Designing a minibinder against coactosin-like protein

The target is coactosin-like protein from Neoptera, a group of winged insects, and the sequence used may be just one domain of it. The site is a mostly helical surface where exposed hydrophobic side chains lie beside polar and positively charged ones.

Target sequence: MFGGMQMTTSVDTASVRAAYEDVRSDSTDTQWAVFKFDGSRIACADTGSDFDKFKEHFSENERAFGYMRIQTGDEMSKRQKFIFITWIGPSVNILQRAKMSTDKAVMKNIVPNFAIELQLDQISEIDLKYFVEELNKAGGANYGTGIRDN

Starting binder, 71 residues: SDEAAIRELAPQYAYEETKEFYIALTVWYKEENAKAPTRKLDRLMALFERTYRRALRQDRRDRRNGRPPRR

Modelled complex:
């Protein structure tokens, strides 16, 4: 598991960028992209629209990134928001976990437009309601919530 | 374990690879410490600092012995 690790990460920029543009496009059904490691190289592993298929990509022994389009519940206008996801499975060793702290910056340069980023390590956090809640906090944090020392 | 992974670093990696791991761990440590400072995090960084220093000393000895160019 630890052996054979390469510290230098590369990115298949073409596949990642194409998936990013697809998710952002209003003319396709694509709602999400998943980026995974093939050795030391990060590439687009899948795209799709089914949330359950998205969730299936994240396991306790893997590292991955996600990019997802989410329609918010804004009654005045329906808005498309994008989130960047860094997944670090809880069984991933310390060396690989540490590398994700620097590798995510590389990915953000290729897929730069998103409203929030989330770093996740529990499958239960891969949840559309939770993502919407995090988007709402970023867009209107603390409005009308002074009741509870929040 | 995280300690075991760090202890394996020195016998597997040259100084330059250990340095890259040290940089990554330093960034990771800052992020984790900002969430929740713990003695476990501090012990892990102290362990790695010793591993890094050992690798540096070995590299310096190798250079003094007139061995091939370094990276």
């Amino acid at each position: 598991m630890f052996g054979g690790m390469q510290m230098t990460t590369s990115v298949d920029t073409a596949s990642v960028r194409a998936a990013y543009e697809d998710v952002r496009s209003d003319s396709t059904d694509t709602q999400w992209a998943v980026f995974k490691f093939d050795g030391s190289r990060i590439a687009c592993a899948d795209t799709g629209s089914d949330f359950d298929k998205f969730k299936e990509h994240f396991s306790e022994n893997e590292r991955a990134f996600g990019y997802m389009r989410i329609q918010t519940g804004d009654e005045m206008s329906k808005r498309q928001k994008f989130i960047f996801i860094t997944w670090i499975g809880p069984s991933v060793n310390i060396l690989q976990r540490a590398k994700m702290s620097t590798d995510k910056a590389v990915m953000k340069n290729i897929v730069p437009n998103f409203a929030i980023e989330l770093q996740l390590d529990q499958i239960s956090e891969i949840d559309l309601k939770y993502f919407v809640e995090e988007l709402n906090k970023a867009g209107g944090a603390n409005y009308g919530t002074g009741i509870r020392d929040n | 374990s995280d300690e075991a992974a760090i202890r394996e670093l020195a016998p597997q990696y040259a100084y330059e690879e250990t340095k890259e791991f040290y940089i990554a761990l330093t960034v990771w440590y800052k992020e984790e410490n900002a969430k929740a400072p713990t003695r476990k995090l501090d012990r892990l960084m102290a362990l790695f600092e010793r591993t890094y220093r050992r690798a540096l000393r070995q590299d310096r000895r190798d250079r003094r012995n007139g061995r091939p160019p370094r990276r």

The structures and outcomes described here are computed predictions that no measurement has verified. At the start, the binder's first helix meets target Ile94 and Arg97, while its second runs along the target from Ile94 to Lys104 and also reaches Met7. Each mutant is compared with the parent sequence, meaning the best design so far, and only an improvement is carried forward.

1. Binder Lys35, in the second helix, grazes target Gln119 and is swapped to Gln. With this swap in place, predicted binding is weaker than for the parent sequence. The mutant has no reliable bound position, and so faint an original contact does not explain the loss.

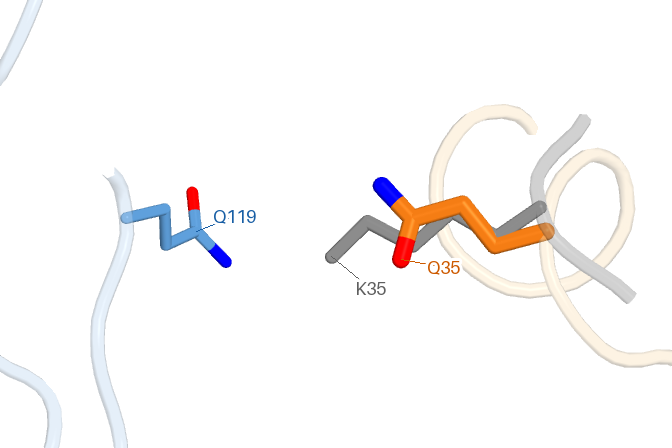
Lys35 to Gln near target Gln119, with the old side chain gray, the new one orange and target residues blue. These views use one predicted model apiece and draw its polar contacts as dashes; a bond that most other predictions lack is treated as absent in the text.

2. Binder Leu9, in the first helix, has no lasting target contact and is swapped to Ile. In simulations of the complex, this mutant binds about as favorably as the parent sequence. Ile9 rests on target Leu95 and binder Glu17 reaches target Met7, but these contacts apparently add little.

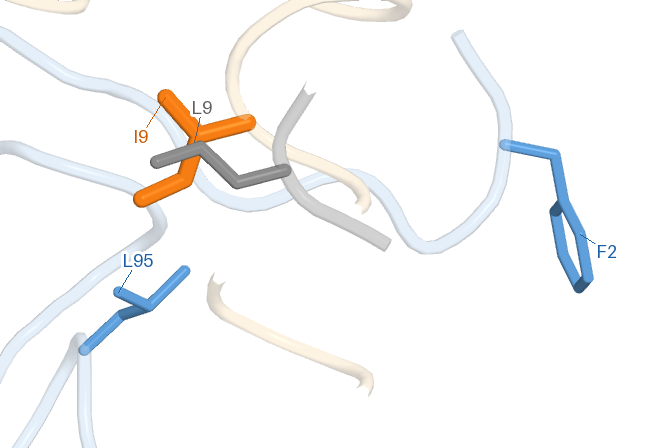
Leu9 to Ile, with target Phe2 and Leu95.

3. Binder Asp2, at the start of the first helix, lies against target Ile94 and forms a salt bridge with Arg97. We try Asp2 to Glu, and modelled binding drops. No dependable placement emerges. Since Glu keeps the charge, its extra length is the likely problem.

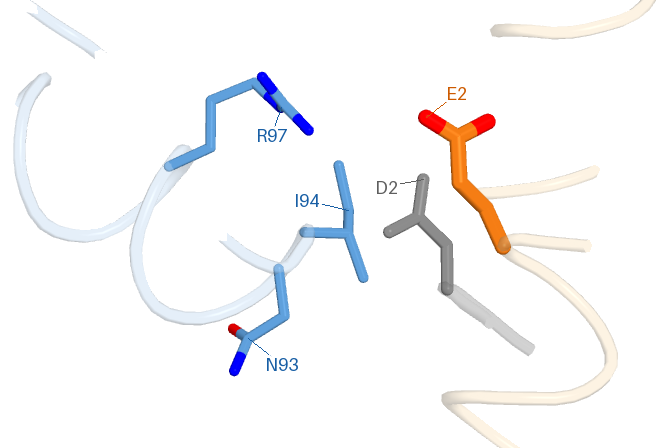
Asp2 to Glu, with target Asn93, Ile94 and Arg97.

4. This mutant pairs Asp2 to Glu with Ala5 to Met, at a first-helix position that only brushes target Ile94. Were the binder to take on both, the expected result would be a large loss of binding. Its placement is again uncertain. It fares worse than Glu2 alone, suggesting that the bulkier Met adds a penalty in this pairing.

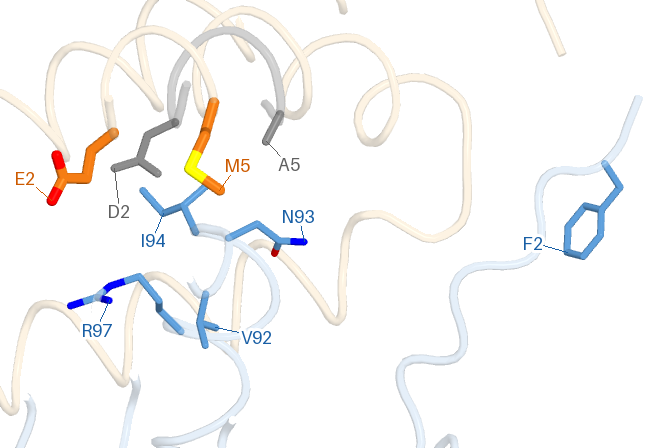
Asp2 to Glu and Ala5 to Met, with target Phe2, Ile94 and Arg97.

5. Gln12 to Arg changes a binder loop residue with no regular target contact. Alongside it, Glu31 to Tyr replaces a second-helix residue that hydrogen bonds to target Ser101 and forms a salt bridge with Lys104. The predicted outcome for engagement of the target is a large loss, with no reliable bound position. Tyr cannot keep the salt bridge, a plausible cause, though Arg12 may share the blame.

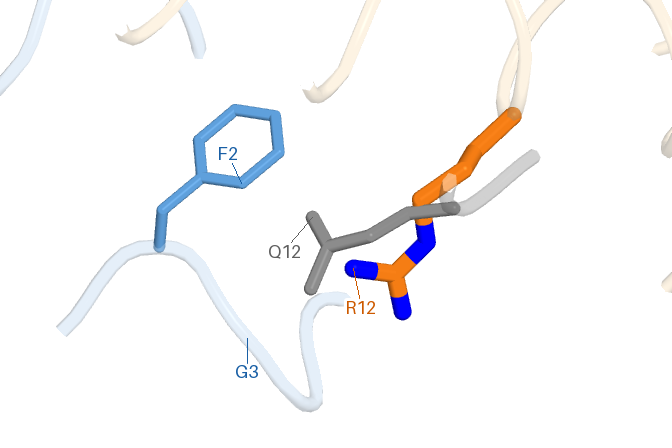
Gln12 to Arg near target Phe2 and Gly3, with the mutant laid onto the earlier design's pose.

6. Ile6 to Val shortens a first-helix residue resting on target Ile94, and Leu9 to Ile accompanies it. Against the target, the pair makes for an essentially unchanged binder in the model. Val6 only skims Ile94, while Ile9 again meets target Leu95. Full contact from position 6 seems dispensable here.

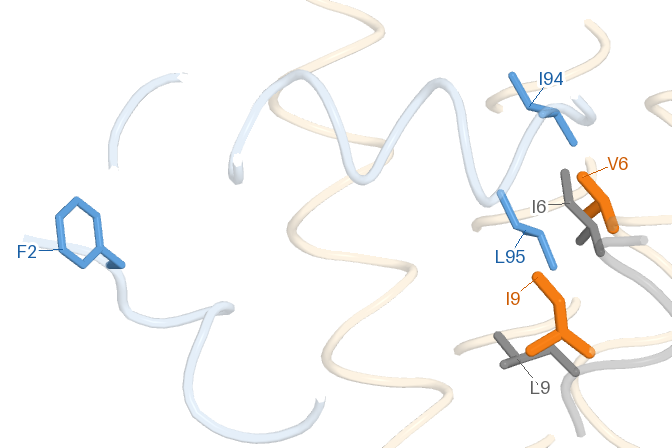
Ile6 to Val and Leu9 to Ile, with target Phe2, Ile94 and Leu95.

7. Binder Leu25, in the second helix, sits against target Ile94 and Ala98 and is swapped to Phe. With Phe25 in place, predicted binding is far stronger than for the parent sequence. The ring keeps both contacts and adds target Leu95, while binder Ala24 gains target Thr102 and binder Leu44 gains Ile94. The broader side chain probably covers this hydrophobic patch more completely. This mutant becomes the parent sequence.

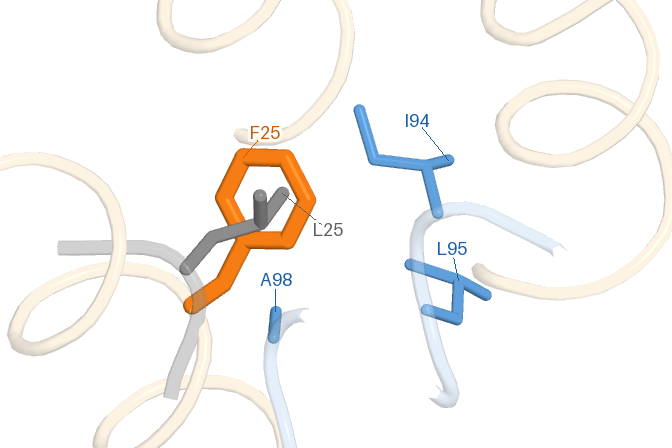
Leu25 to Phe, with target Ile94, Leu95 and Ala98.

8. Phe21 to Leu and Asn33 to His both alter the binder's second helix, where Phe21 touches target Met7 and Lys99 and Asn33 has no steady partner. In simulations, this mutant binds about as favorably as the parent sequence. Leu21 keeps Met7 and trades Lys99 for target Leu95, His33 stays unengaged, and binder Tyr13 reaches target Met5. A smaller hydrophobic residue appears sufficient at position 21.

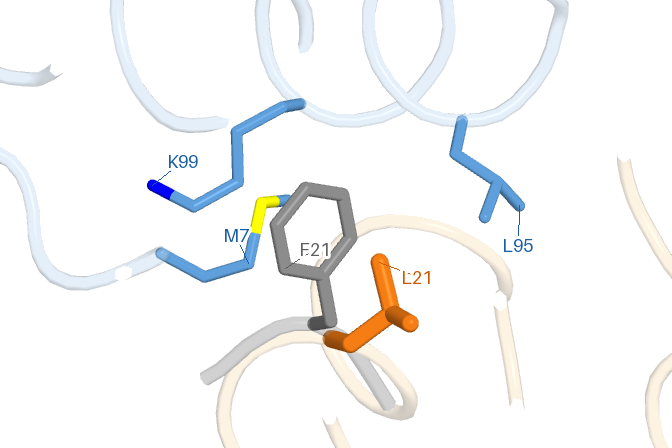
Phe21 to Leu, with target Met7, Leu95 and Lys99.

9. Binder Phe48, in the third helix, leans on target Leu95. We try Phe48 to Met together with Phe21 to Leu, and modelled binding rises, so both swaps join the parent sequence. Leu21 keeps only target Met7, and Met48 has no lasting target contact. Binder Glu20 also loses its packing and salt bridge with target Lys99 and its hydrogen bond to the backbone of Thr9. These losses do not explain the gain, and neither swap can be credited alone.

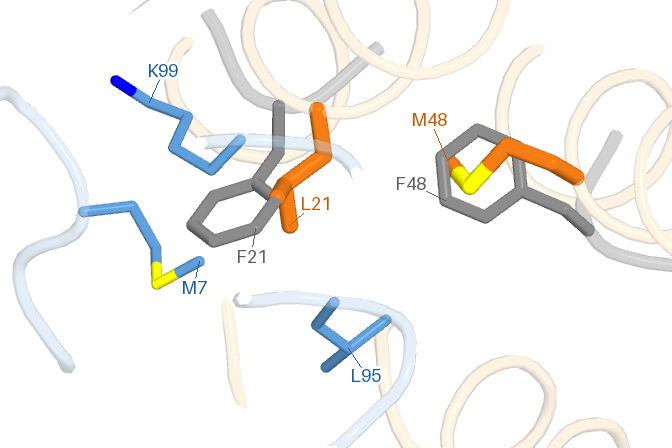
Phe21 to Leu and Phe48 to Met, with target Met7, Leu95 and Lys99.

10. Glu20 to Asp and Glu31 to Asp shorten two acidic residues in the binder's second helix. Glu20 now lies against target Thr8 and hydrogen bonds to it, while Glu31 holds target Ser101 and Lys104. Were the binder to take on both, the predicted result would be a large loss of binding. Asp20 only grazes Thr8, and Asp31 only grazes Ser101. Binder Ala5 gains target Leu95, but Phe25 loses it and Ile6 leaves target Ile94. Charge is conserved, so reach probably matters at one or both positions.

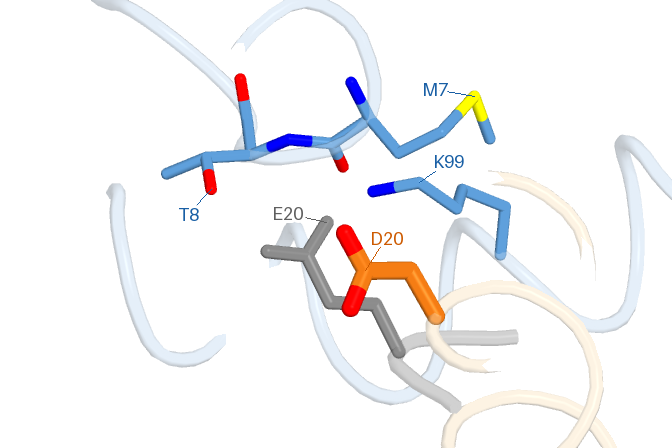
Glu20 to Asp, with target Met7, Thr8 and Lys99.

11. Asp2 to Lys comes with Glu32 to Met. In this parent sequence, Asp2 touches only target Ile94, and second-helix Glu32 brushes target Gln119. The computed outcome for engagement of the target is a large loss. Lys2 still meets Ile94, and Met32 has no steady partner. Contacts change little, but the added net positive charge may suit this lysine- and arginine-bearing site poorly.

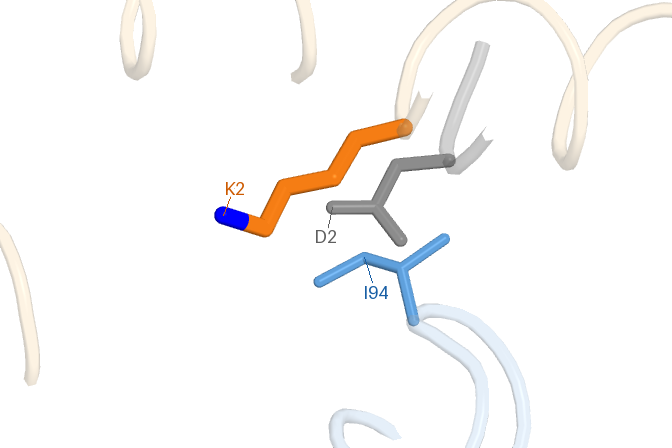
Asp2 to Lys, with target Ile94.

12. Ala14 to Ser alters a binder loop residue that skims target Gly4, while Met48 to Phe restores the ring at a position now free of steady contact. Against the target, the pair is predicted to make a worse binder. Ser14 is unengaged, and Phe48 regains target Leu95, while binder Phe25 loses Leu95 and Ile6 loses target Ile94. The two rings may compete for Leu95, which would fit mutant 9, although Ser14 could also contribute.

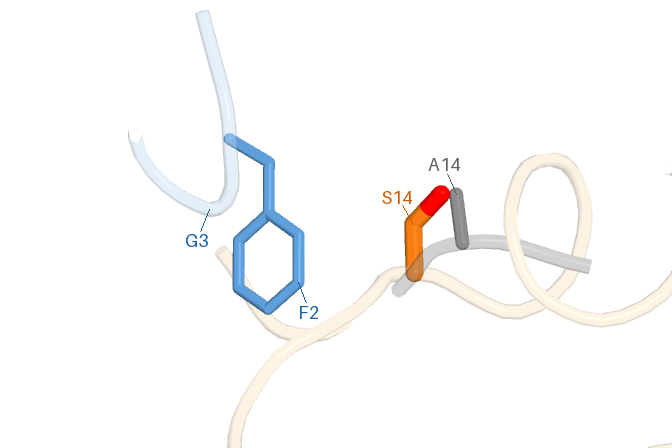
Ala14 to Ser, with target Phe2 and Gly3.

13. Val27 to Asn and Trp28 to Gln put amides in the binder's second helix, where Val27 covers target Ser101 and Thr102 and Trp28 covers Ile94 and Ala98. With both in place, predicted binding is far weaker. Asn27 disengages, Gln28 meets target Arg97 and Ala98, and the binder shifts. Its Asp2 and Ala24 find new contacts, but Ile6 leaves target Ile94 and Glu20 leaves target Thr8. Losing nonpolar surface at one or both positions probably unseats the helix.

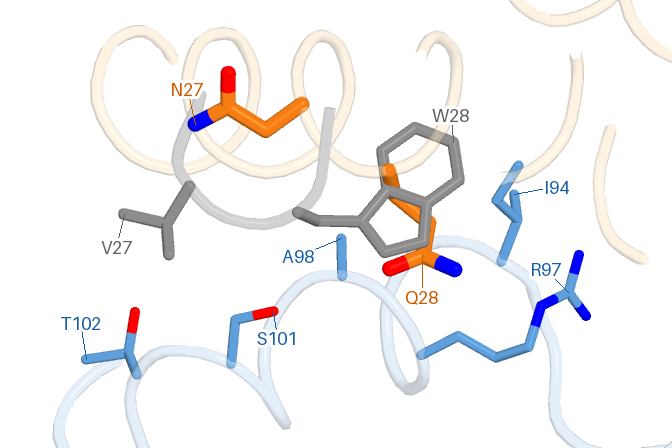
Val27 to Asn and Trp28 to Gln, with target Ile94, Arg97, Ala98, Ser101 and Thr102.

14. Binder Ala36, a loop residue without regular target contact, is swapped to Arg. In simulations, this mutant binds about as favorably as the parent sequence. Binder Leu44 picks up target Ile94, but Arg36 finds no partner and probably faces solvent.

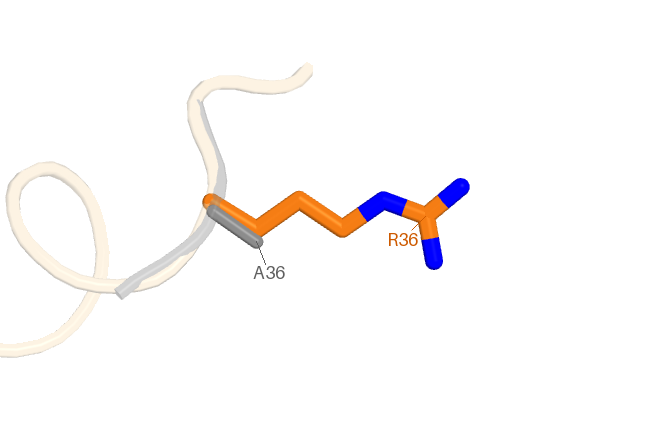
Ala36 to Arg, with no target residue close enough to be drawn.

15. Binder Leu9 now rests on target Leu95. We try Leu9 to Ala, and modelled binding holds steady. Ala9 only grazes Leu95, so this contact seems to contribute little, as the earlier Ile swap also suggests.

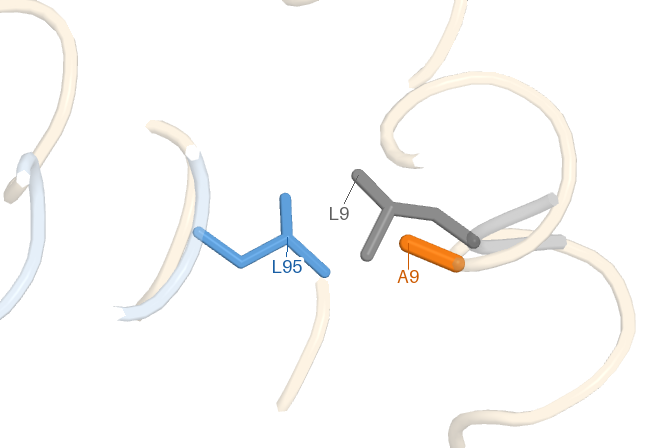
Leu9 to Ala, with target Leu95.

16. Asp2 to Ile replaces a binder residue touching target Ile94, and Ala24 to Ile enlarges a second-helix residue lying against target Lys99. Were the binder to take on both, the expected result would be a large loss of binding. No dependable placement emerges. Crowding at position 24, loss of Asp2, or both could be responsible.

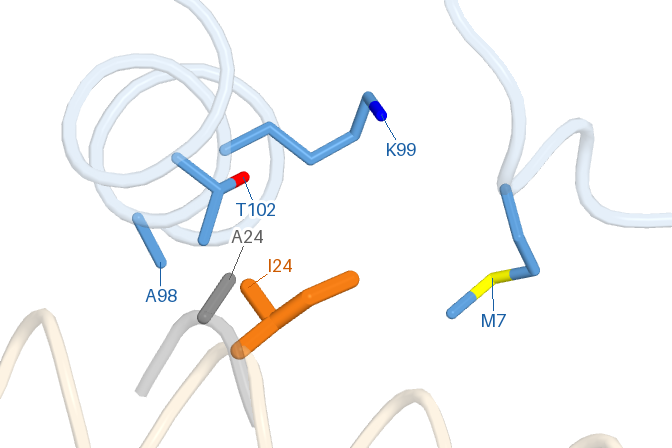
Ala24 to Ile, with target Met7, Ala98, Lys99 and Thr102.

The best design overall is mutant 9, which carries Phe21 to Leu, Leu25 to Phe and Phe48 to Met. It is predicted to bind far better than the starting binder, with a confidently modelled interface.

Final sequence: SDEAAIRELAPQYAYEETKELYIAFTVWYKEENAKAPTRKLDRLMALMERTYRRALRQDRRDRRNGRPPRR

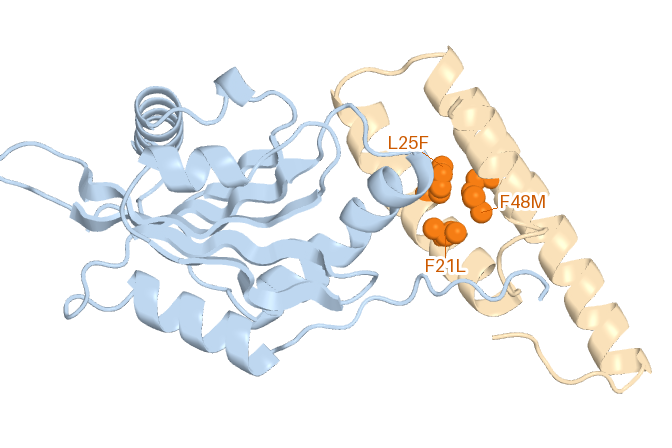
The final complex, with the target pale blue, the binder pale orange and side chains that differ from the start as orange spheres.

The predictions favor a binder whose second helix covers target Ile94, Leu95 and Ala98 with large hydrophobic side chains. Binder Phe25 has the clearest support, with Trp28 and Val27 alongside. Around them, the favored binder places Leu21 and Tyr13 on target Met7, a small Ala24 against target Lys99, and Asp2 and Ile6 on target Ile94. It also keeps acidic residues long enough to reach their partners: Glu20 for target Thr8, and Glu31 for target Ser101 and Lys104. Binder positions 6, 9, 33 and 36 tolerate the swaps tried.

The predictions disfavor Glu at binder position 2 and Gln at 35. Paired swaps, where blame is less certain, also argue against shortening or removing the interface glutamates, turning Asp2 positive, putting amides at 27 and 28, adding bulk at 5 or 24, and restoring Phe48 alongside Phe25.